A nanobody holds its partner with a small surface, so a single side chain can matter a great deal. The target here is a PemK/MazF family toxin of a type II toxin-antitoxin system, from Thermoplasmata, and the sequence shown may be one domain of it. Many toxins of this family are ribonucleases.

Target sequence: MIIENLQIWSADVWFEEGTQSKPRPVIVVDSVSYSILQLTSKTEREGYVIKDWEKAGLRKPSVIRTDRLVILRESDFKDYVGTLTERDVEGFLTYLRSNPPYH

Starting nanobody: QVQLQESGGGLVQSGGSLRLSCAASRNIPSFLITGWYRQAPGNQRELVASILLADRIAYVDSVKGRFTISRDIAENTVYLQMNSLNPEDTAVYYCKGQLYEGGRVYDYWGKGTQVTVSS

Co-folded model of the target and the binder:
Amino acid sequence: MIIENLQIWSADVWFEEGTQSKPRPVIVVDSVSYSILQLTSKTEREGYVIKDWEKAGLRKPSVIRTDRLVILRESDFKDYVGTLTERDVEGFLTYLRSNPPYH
Amino acid sequence: QVQLQESGGGLVQSGGSLRLSCAASRNIPSFLITGWYRQAPGNQRELVASILLADRIAYVDSVKGRFTISRDIAENTVYLQMNSLNPEDTAVYYCKGQLYEGGRVYDYWGKGTQVTVSS
Repeated sequence: MIIENLQIWSADVWFEEGTQSKPRPVIVVDSVSYSILQLTSKTEREGYVIKDWEKAGLRKPSVIRTDRLVILRESDFKDYVGTLTERDVEGFLTYLRSNPPYH
Repeated sequence: QVQLQESGGGLVQSGGSLRLSCAASRNIPSFLITGWYRQAPGNQRELVASILLADRIAYVDSVKGRFTISRDIAENTVYLQMNSLNPEDTAVYYCKGQLYEGGRVYDYWGKGTQVTVSS
């Protein structure tokens, strides 16, 4: 199983505030460390709104949450979902740079 | 090309502190993710901490509460403050930076800095 940067995967993600139910879509931001950001279909959440979500293999309009970096284990990744289109990669990276972490 | 340079390693007594720095040779405020890794003799290189831009931070469990990663985006410098050091933290520490160029993601590694913790 090969996990590469900027791929979207279905993965198990655990938070202290939540109970894990089903694997959730994540985007890989560092494939060496398995650092990821979660996606959500709750489009009111702050983050990058994916424009070409269907082409990326997602079933619903989705937002990349940029508020929480998570490190996974390789075993937490379940299924490859897809990859962002080039314009969404560029949009996501622009969003990150334009929304600095402090303030 | 991008070069990363670690500094701040050395010999320290158990319970002591060190601050590692990682400077990039190129003024690139666009490093997406930067991380610290370590490798002890006979072990695989392991993640210590990751930072996305300047404030989205994740640590491995073994260093939580003792180590702090930070980034000065304007100076293209990433830091690792290591407190309450113990001999098990002895390793070569490597900085890794990740850059997006030409539609691809590139990883850049520093050469490493030795940290030795004596009991």

Residues are numbered sequentially along each chain, so the nanobody numbers do not follow an antibody numbering scheme. The structures and the binding outcomes described here are all computed; none has been measured.

In the starting model, the nanobody's three CDRs and part of its framework meet a mixed surface on the target: a helix bearing Val89, Phe92, Leu93, Leu96 and Arg97, strand residues such as Val29, Asp30, Ser35 and Leu37, and nearby loops. From CDR1, Leu32 rests against target Leu93, while Ile33 meets Val29, Asp30 and Leu69. In CDR2, Leu52 sits among Leu37, Leu69 and Leu96, Leu53 touches Leu96 and Arg97, and Ala54 and Asp55 meet Pro101. Ser50 hydrogen-bonds to Ser35, the Arg56 side chain hydrogen-bonds to the backbone of Thr66, and Ala58 covers Leu69 and Ile71. In CDR3, Lys96 forms a salt bridge with Asp30, Gln98 hydrogen-bonds to Asn5 and to the backbone of Val29, and Tyr100 lies against Leu6, Val89 and Leu93. Val105 touches Asn5 and Leu6, while Asp107 sits near Asp30, a residue of the same charge. Framework residues Tyr37, Leu47 and Trp109 complete the contact. This design is the first template.

Tyr59Ile yields a binder that, compared with the template, is predicted to grip the target just as firmly. Residue 59 lies in CDR2, at the margin of the interface. Tyrosine has only a slight contact with target Ile71, and isoleucine has the same. With so little contact on either side of the substitution, a level result is unsurprising. The template is unchanged.

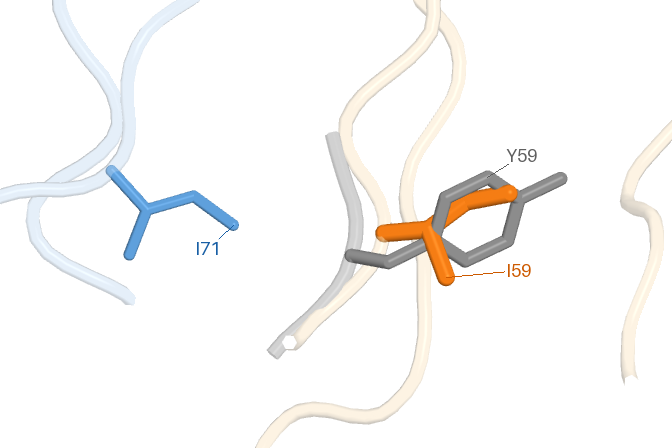
Close-up of Tyr59Ile, with the old side chain in gray, the new one in orange and target residue Ile71 in blue. The close-ups each come from a single predicted structure, whose polar contacts are dashed; some don't hold up in repeat predictions, and the text doesn't count them.

The next candidate combines Leu52Tyr in CDR2 with Tyr100Arg in CDR3. Think of the pair as a severe downgrade to predicted binding. In the template, Leu52 lies against target Leu37, Leu69 and Leu96, and Tyr100 against Leu6, Val89 and Leu93. The model finds no dependable placement for the variant, so its new contacts cannot be read. Arginine's charge is probably a poor match for the nonpolar surface beneath residue 100, but the two substitutions arrive together and the blame cannot be divided. The template stays as it was.

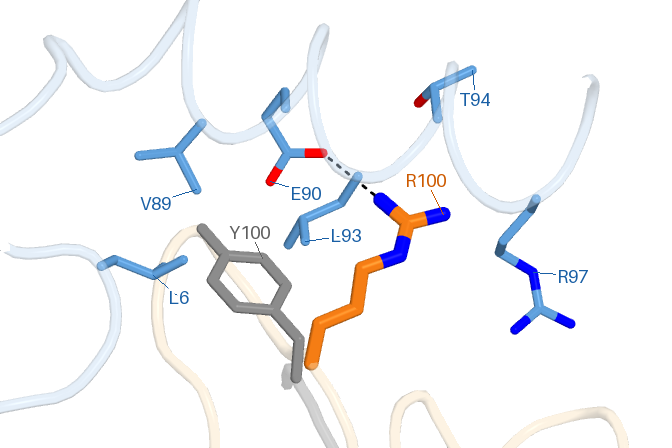
Close-up of Tyr100Arg, with target residues Leu6, Val89, Glu90, Leu93, Thr94 and Arg97.

Asp55Gly and Arg56Val, neighbors in CDR2, are made together. If the binder undergoes both, its complex with the target is predicted to form more readily. Asp55 gives up its contact with target Pro101, and glycine makes no steady contact in its place. Arg56 gives up its hydrogen bond to the backbone of Thr66, while Val56 settles against Asp67, Arg68 and Leu69. Nearby, Leu52 exchanges Leu69 for Val29, and Ala54 gains Leu96. One plausible reason for the gain is that valine is uncharged and costs less to bury than arginine, though the pair does not show how much each substitution contributes. Both are carried forward, so the template now has Gly55 and Val56.

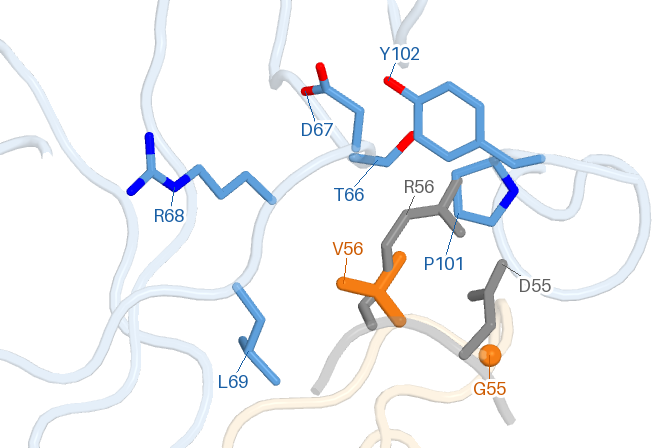
Close-up of Arg56Val and Asp55Gly, with target residues Thr66, Asp67, Arg68, Leu69, Pro101 and Tyr102.

In the Pro29Gly variant, the interaction with the target is predicted to be preserved. Residue 29 is in CDR1, where the proline's backbone hydrogen-bonds to target Arg97. With glycine, only a slight contact with Arg97 remains. The lost hydrogen bond therefore seems to be worth little to the predicted binding. The template keeps Pro29.

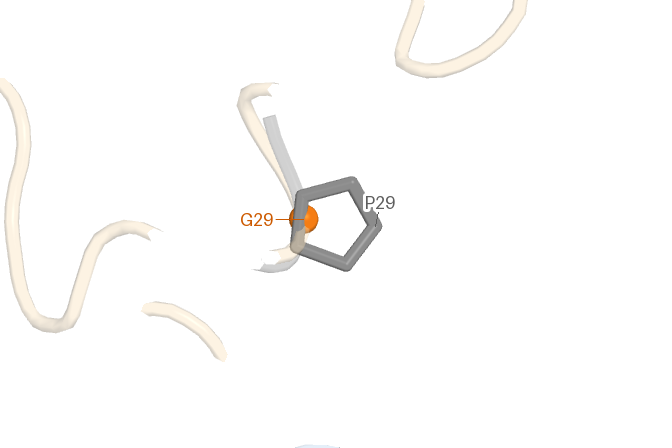
Close-up of Pro29Gly, where no target residue is close enough to be drawn.

It is through Gln98Ser and Tyr100Thr, both in CDR3, that the binder is next modified, and its predicted affinity for the target holds steady. Gln98 loses its hydrogen bonds to Asn5 and to the backbone of Val29, and Ser98 has no steady contact with the target. Thr100 keeps Leu93 but leaves Leu6 and Val89. Elsewhere, Ile33 gains Val29 and Lys96 gains Val32. Those gains may offset the losses, but the contacts cannot show whether one substitution compensates for the other. The template retains Gln98 and Tyr100.

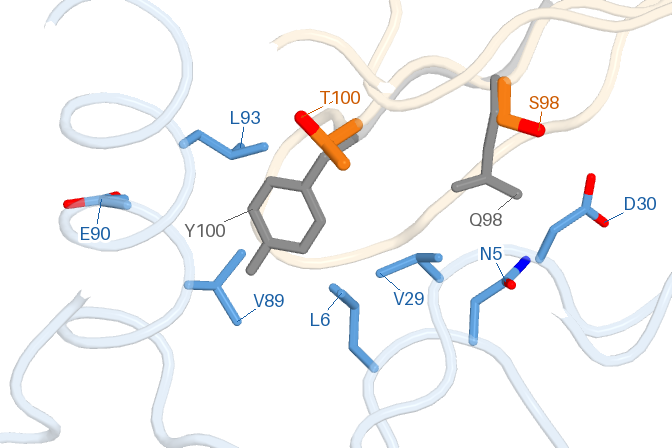
Close-up of Tyr100Thr and Gln98Ser, with target residues Asn5, Leu6, Val29, Asp30, Val89, Glu90 and Leu93.

The next candidate carries Leu32Val in CDR1 and Ser50Met in CDR2; the verdict on its predicted binding is strongly detrimental. Leu32 rests against target Leu93, whereas Val32 makes only slight contact with Leu93 and Leu96. Met50 reaches Asp30, Ser35 and Leu69, where serine lightly touches only the last two. Ile33 gains Val29 and Tyr100 gains Phe92, but the Pro29 backbone loses its hydrogen bond to Arg97, Leu52 loses Val29, and Ala54 loses Leu96. Methionine's greater bulk may disturb its neighbors, although the shared trial leaves each substitution's part unresolved. Neither is kept.

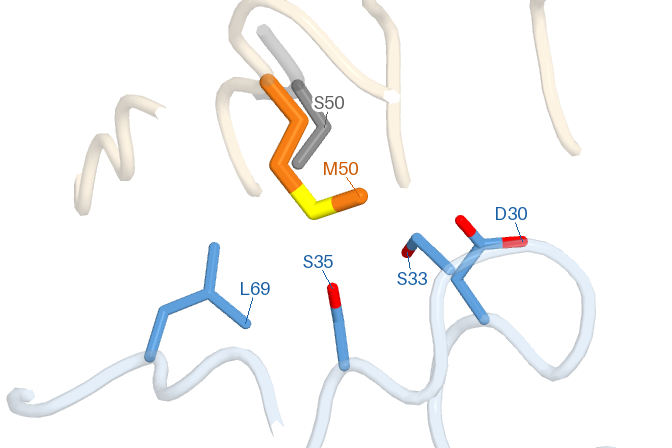
Close-up of Ser50Met, with target residues Asp30, Ser33, Ser35 and Leu69.

Ile57Thr in CDR2 and Asp107Val in CDR3 yield a binder that, compared with the template, is predicted to grip the target just as firmly. Residue 57 has only a faint contact with target Leu69, whether it is isoleucine or threonine. Asp107 sits near the like-charged Asp30; Val107 removes that charge and only grazes Asn5. Ile33 gains Val29 and Lys96 gains Val32, while Trp109 loses Val32. Relieving a like-charge approach might be expected to help, yet no net benefit appears in this pair. The template does not change.

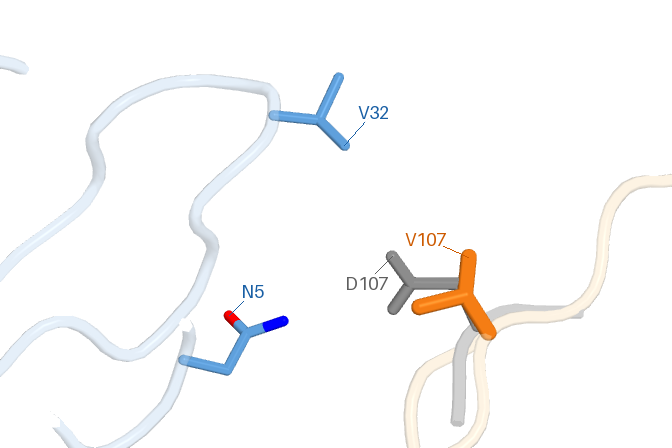
Close-up of Asp107Val, with target residues Asn5 and Val32.

Think of Ala54Gln in CDR2 together with Gln98His in CDR3 as a downgrade to predicted binding. Gln54 extends the reach of the small alanine: it keeps target Leu96, adds Asn99, Pro100 and Pro101, and hydrogen-bonds through its side chain to the backbone of Thr66. His98 still hydrogen-bonds to the backbone of Val29, but it touches Asn5 without the former hydrogen bond. Leu32 gains Phe92, Ile33 gains Val29, Lys96 gains Val32, and Asp107 no longer sits close to Asp30. This longer list of contacts does not explain the weaker prediction. Ala54 and Gln98 remain in the template.

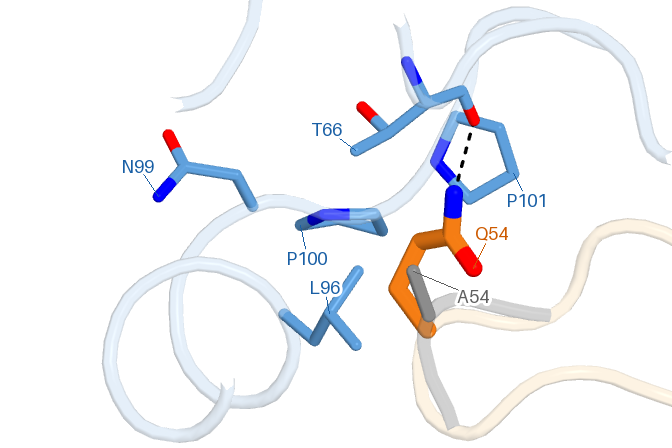
Close-up of Ala54Gln, with target residues Thr66, Leu96, Asn99, Pro100 and Pro101.

If the binder undergoes Leu52Gly in CDR2 and Asp107Gly in CDR3, its complex with the target is predicted to form far less readily. Leu52 in the template touches target Val29, Leu37 and Leu96, and glycine has no side chain with which to fill that place. Asp107 begins near Asp30. The variant has no reliable modelled position on the target, so nothing can be said of its new contacts. Loss of the leucine side chain is a likely contributor, but this pair does not isolate it. The template stands.

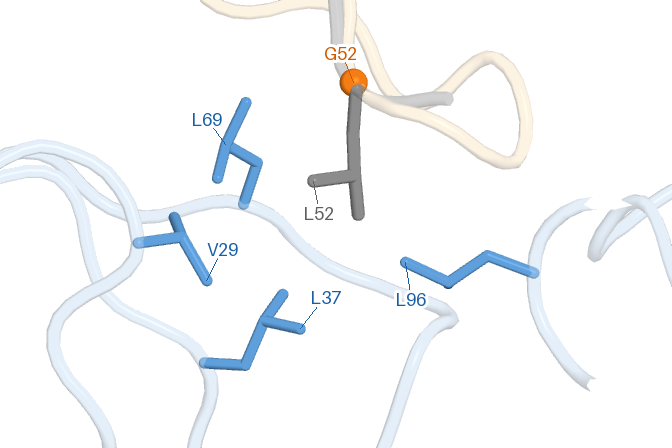
Close-up of Leu52Gly laid onto the earlier design's pose, with target residues Val29, Leu37, Leu69 and Leu96.

In the Lys96Asp variant, the interaction with the target is predicted to be greatly weakened. Residue 96 is in CDR3, and its lysine forms a salt bridge with target Asp30. Aspartate reverses the charge, so the likely reason is that attraction gives way to repulsion between two acids. The model no longer settles on a trustworthy arrangement of the complex. Because this substitution is made alone, the loss belongs to it. Lys96 is retained.

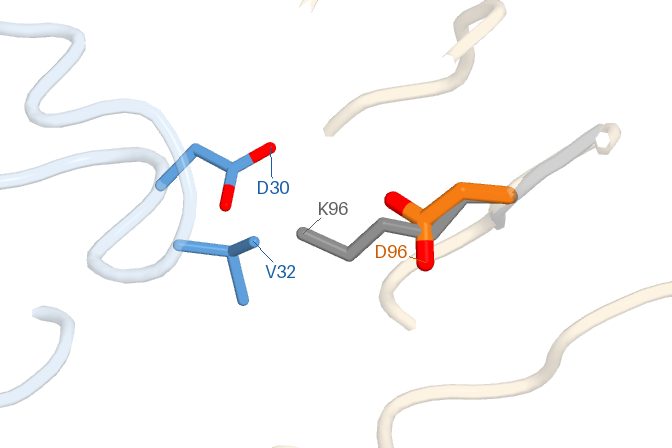
Close-up of Lys96Asp laid onto the earlier design's pose, with target residues Asp30 and Val32.

It is through Ile57Phe in CDR2 and Tyr100Val in CDR3 that the binder is now modified, and its predicted affinity for the target falls. Phe57 makes no more of target Leu69 than isoleucine does: both contacts are slight. Val100 keeps Leu93 but loses Leu6 and Val89, and Leu52 loses Val29. Valine's smaller surface may be part of the reason, though threonine at 100 holds level when paired with Ser98, so size alone is not a firm rule. The template continues with Ile57 and Tyr100.

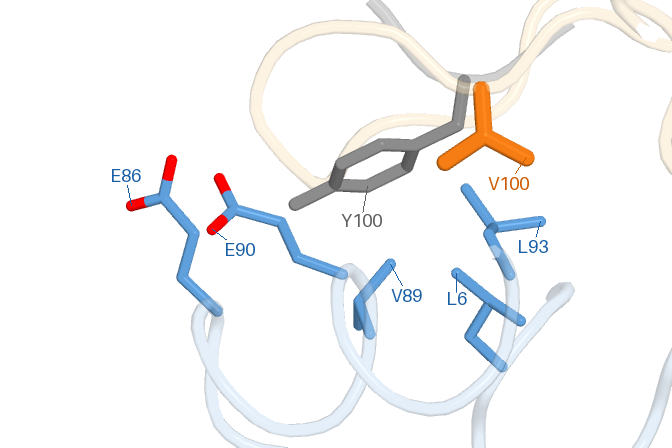
Close-up of Tyr100Val, with target residues Leu6, Glu86, Val89, Glu90 and Leu93.

Ser30Glu in CDR1 is combined with Ala54Arg in CDR2, and the verdict on predicted binding is inconsequential. Glu30 only skims target Arg97, as serine does, and no salt bridge appears despite the opposite charges. Arg54 is far busier than alanine: it touches Tyr95, Leu96 and Pro100, and its side chain hydrogen-bonds to the backbone of Tyr95 and also bonds to Ser98. Leu52 loses Val29. The added polar contacts bring no net gain, perhaps because burying a charged side chain has its own cost. The template is not altered.

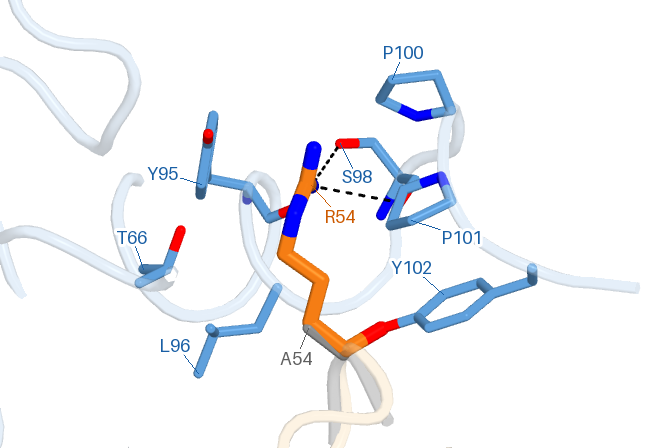
Close-up of Ala54Arg, with target residues Thr66, Tyr95, Leu96, Ser98, Pro100, Pro101 and Tyr102.

Pro29Leu in CDR1 and Ser50Thr in CDR2 yield a binder that, compared with the template, is predicted to grip the target more firmly. Leu29 preserves the backbone hydrogen bond to target Arg97 that proline makes. Thr50, like serine, has only slight contact with Ser35 and Leu69. The listed contacts are the same before and after, so they do not explain the improvement, nor do they assign it to either substitution. Both enter the template, joining Gly55 and Val56.

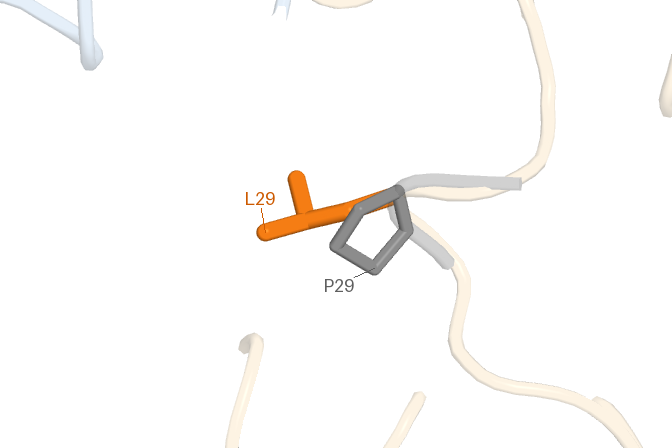
Close-up of Pro29Leu, where no target residue is close enough to be drawn.

Think of Leu52Lys in CDR2 with Tyr100Thr in CDR3 as a severe downgrade to predicted binding. Leu52 gives up a nonpolar setting formed by target Val29, Leu37 and Leu96, and Tyr100 gives up Leu6, Val89 and Leu93. No convincing pose emerges for the variant. Since Thr100 holds level beside Ser98 in an earlier template, suspicion falls more on Lys52, whose charge suits those nonpolar neighbors poorly; even so, this pair is not a clean test. The template keeps both original residues.

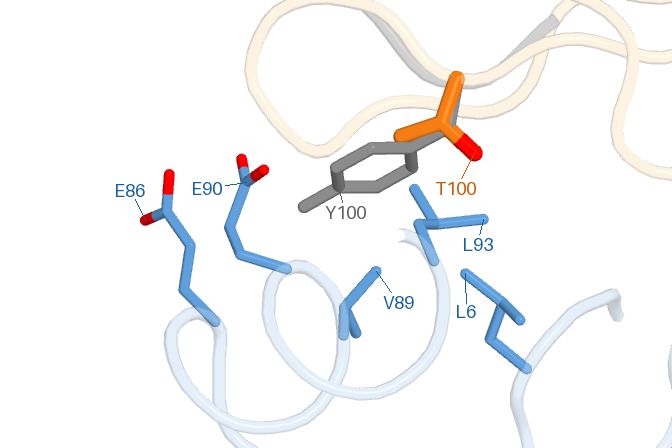
Close-up of Tyr100Thr laid onto the earlier design's pose, with target residues Leu6, Glu86, Val89, Glu90 and Leu93.

If the binder undergoes Leu32Asn in CDR1 and Gly55Ala in CDR2, its complex with the target is predicted to form far less readily. Asn32 still touches target Leu93 and adds a hydrogen bond to Arg97. Ala55 reaches His103, where glycine has only a slight contact with Pro101. Meanwhile Ile33 loses Leu69 and Leu52 loses Val29. Asparagine offers less nonpolar surface than leucine, which may matter here, but the size of the drop is not explained by these contacts, and the two substitutions are not separated. Leu32 and Gly55 stay in the template.

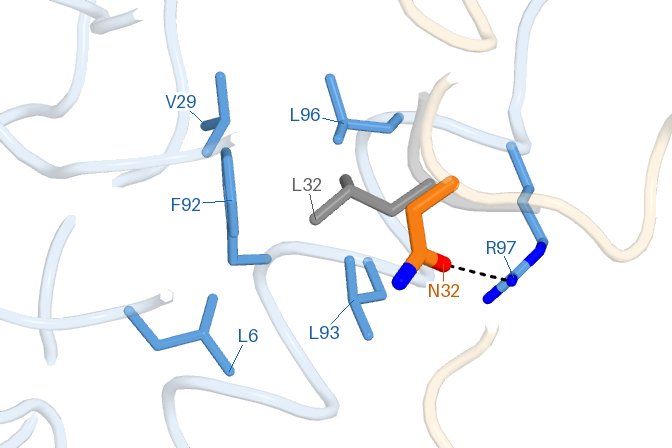
Close-up of Leu32Asn, with target residues Leu6, Val29, Phe92, Leu93, Leu96 and Arg97.

In the Leu53Ile variant, the interaction with the target is predicted to be preserved. This CDR2 residue touches target Leu96 and Arg97 before and after. Leucine and isoleucine are equally nonpolar and alike in size, which probably accounts for the level result. The model does lose the Leu29 backbone hydrogen bond to Arg97, along with the contacts of Leu52 with Val29 and Ala54 with Leu96, without a visible penalty. Leu53 remains in the template.

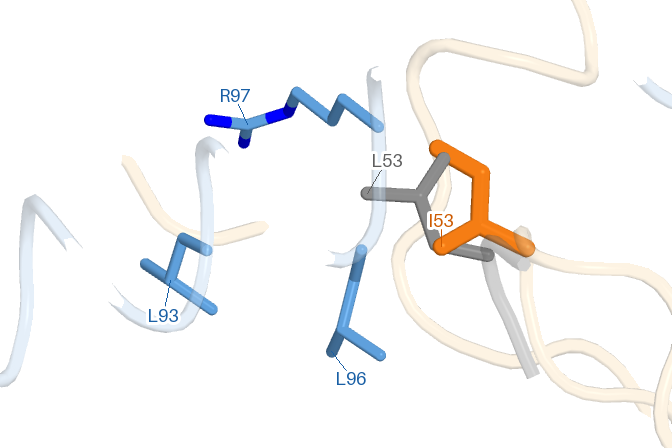
Close-up of Leu53Ile, with target residues Leu93, Leu96 and Arg97.

It is through Gln98Val in CDR3 that the binder is modified, and its predicted affinity for the target rises. Glutamine's hydrogen bonds to Asn5 and to the backbone of Val29 disappear, and valine rests against Asp30 instead. Around it, Leu32 gains Phe92, Ile33 gains Val29, Tyr37 gains a hydrogen bond to Ser33, and Asp107 no longer sits close to Asp30 as a like charge. A likely reason is that nonpolar valine costs less to bury than polar glutamine. The substitution is made alone, so the predicted gain is its own, and Val98 joins the template.

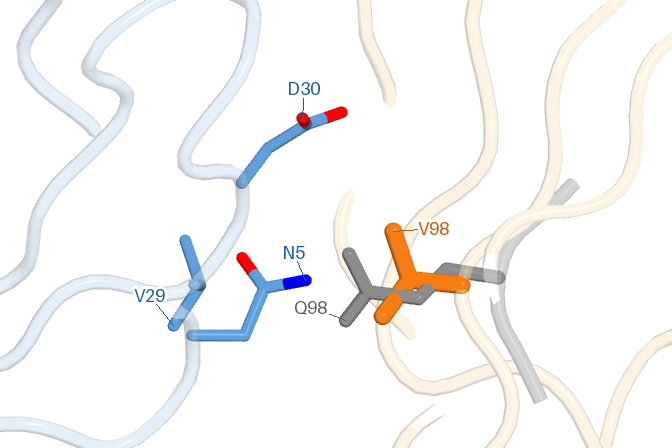
Close-up of Gln98Val, with target residues Asn5, Val29 and Asp30.

Leu32Tyr, in CDR1, yields a binder that, compared with the template, is predicted to grip the target just as firmly. Leu32 touches target Val29, Phe92 and Leu93. Tyr32 keeps Val29 and Leu93, loses Phe92, and hydrogen-bonds through its side chain to the backbone of Val29. Other contacts vanish: the Leu29 backbone hydrogen bond to Arg97, Val98 against Asp30, and the Asp107 hydrogen bond to Asn5. Tyrosine's broad aromatic surface may compensate for what is lost. The template keeps Leu32.

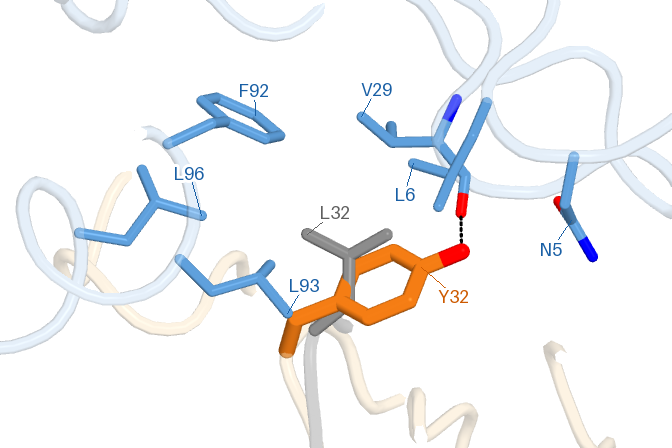
Close-up of Leu32Tyr, with target residues Asn5, Leu6, Val29, Phe92, Leu93 and Leu96.

The best design overall is therefore the template reached with Gln98Val. It differs from the starting nanobody by Pro29Leu, Ser50Thr, Asp55Gly, Arg56Val and Gln98Val, and it is predicted to bind far better than that start.

Best design: QVQLQESGGGLVQSGGSLRLSCAASRNILSFLITGWYRQAPGNQRELVATILLAGVIAYVDSVKGRFTISRDIAENTVYLQMNSLNPEDTAVYYCKGVLYEGGRVYDYWGKGTQVTVSS

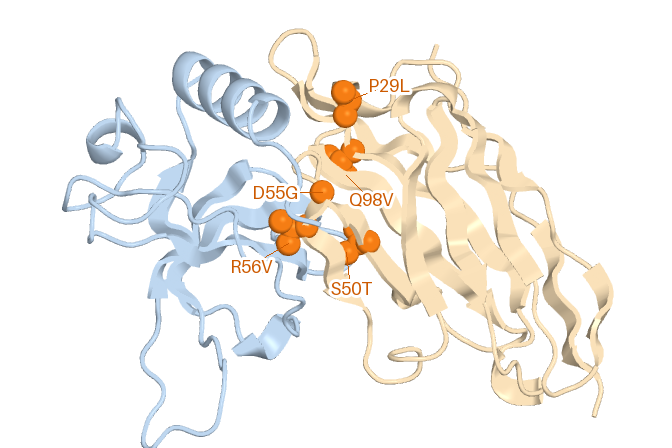
The whole complex, with the target in pale blue, the binder in pale orange, and the side chains that differ from the start shown as orange spheres.

What this target wants from a binder, as far as the predictions go, is a nonpolar center held in register by one well-placed positive charge. The clearest single lesson is at position 96: the predictions favor lysine facing target Asp30, and an acid there should be avoided. Position 98, close by, favors compact, nonpolar valine over glutamine, even at the cost of two hydrogen bonds. Serine and histidine bring no gain there, though each was tried only with a partner.

Position 52 appears to call for leucine, set among Val29, Leu37 and Leu96. Tyrosine, glycine and lysine all accompany severe predicted losses, always with a second substitution, so the case is strong but not isolated. At position 32, leucine and tyrosine serve equally well against Leu93 and its neighbors; valine and asparagine appear only in pairs that fare much worse. Position 53 accepts either leucine or isoleucine. At position 100, tyrosine is the safe choice over Leu6, Val89 and Leu93. Threonine can be tolerated in one setting, while valine and arginine occur in weaker pairs.

The rim is more permissive. Position 56 favors valine alongside glycine at 55, and position 50 does well with small threonine alongside Leu29, while bulky methionine is best avoided. Positions 57 and 59 touch the target too lightly to offer much. At position 54, larger polar side chains gather contacts without improving the prediction, so small alanine remains a sound choice. More contacts do not by themselves mean a better binder: the predictions favor nonpolar side chains over the nonpolar surface, and charge where an opposite charge awaits it.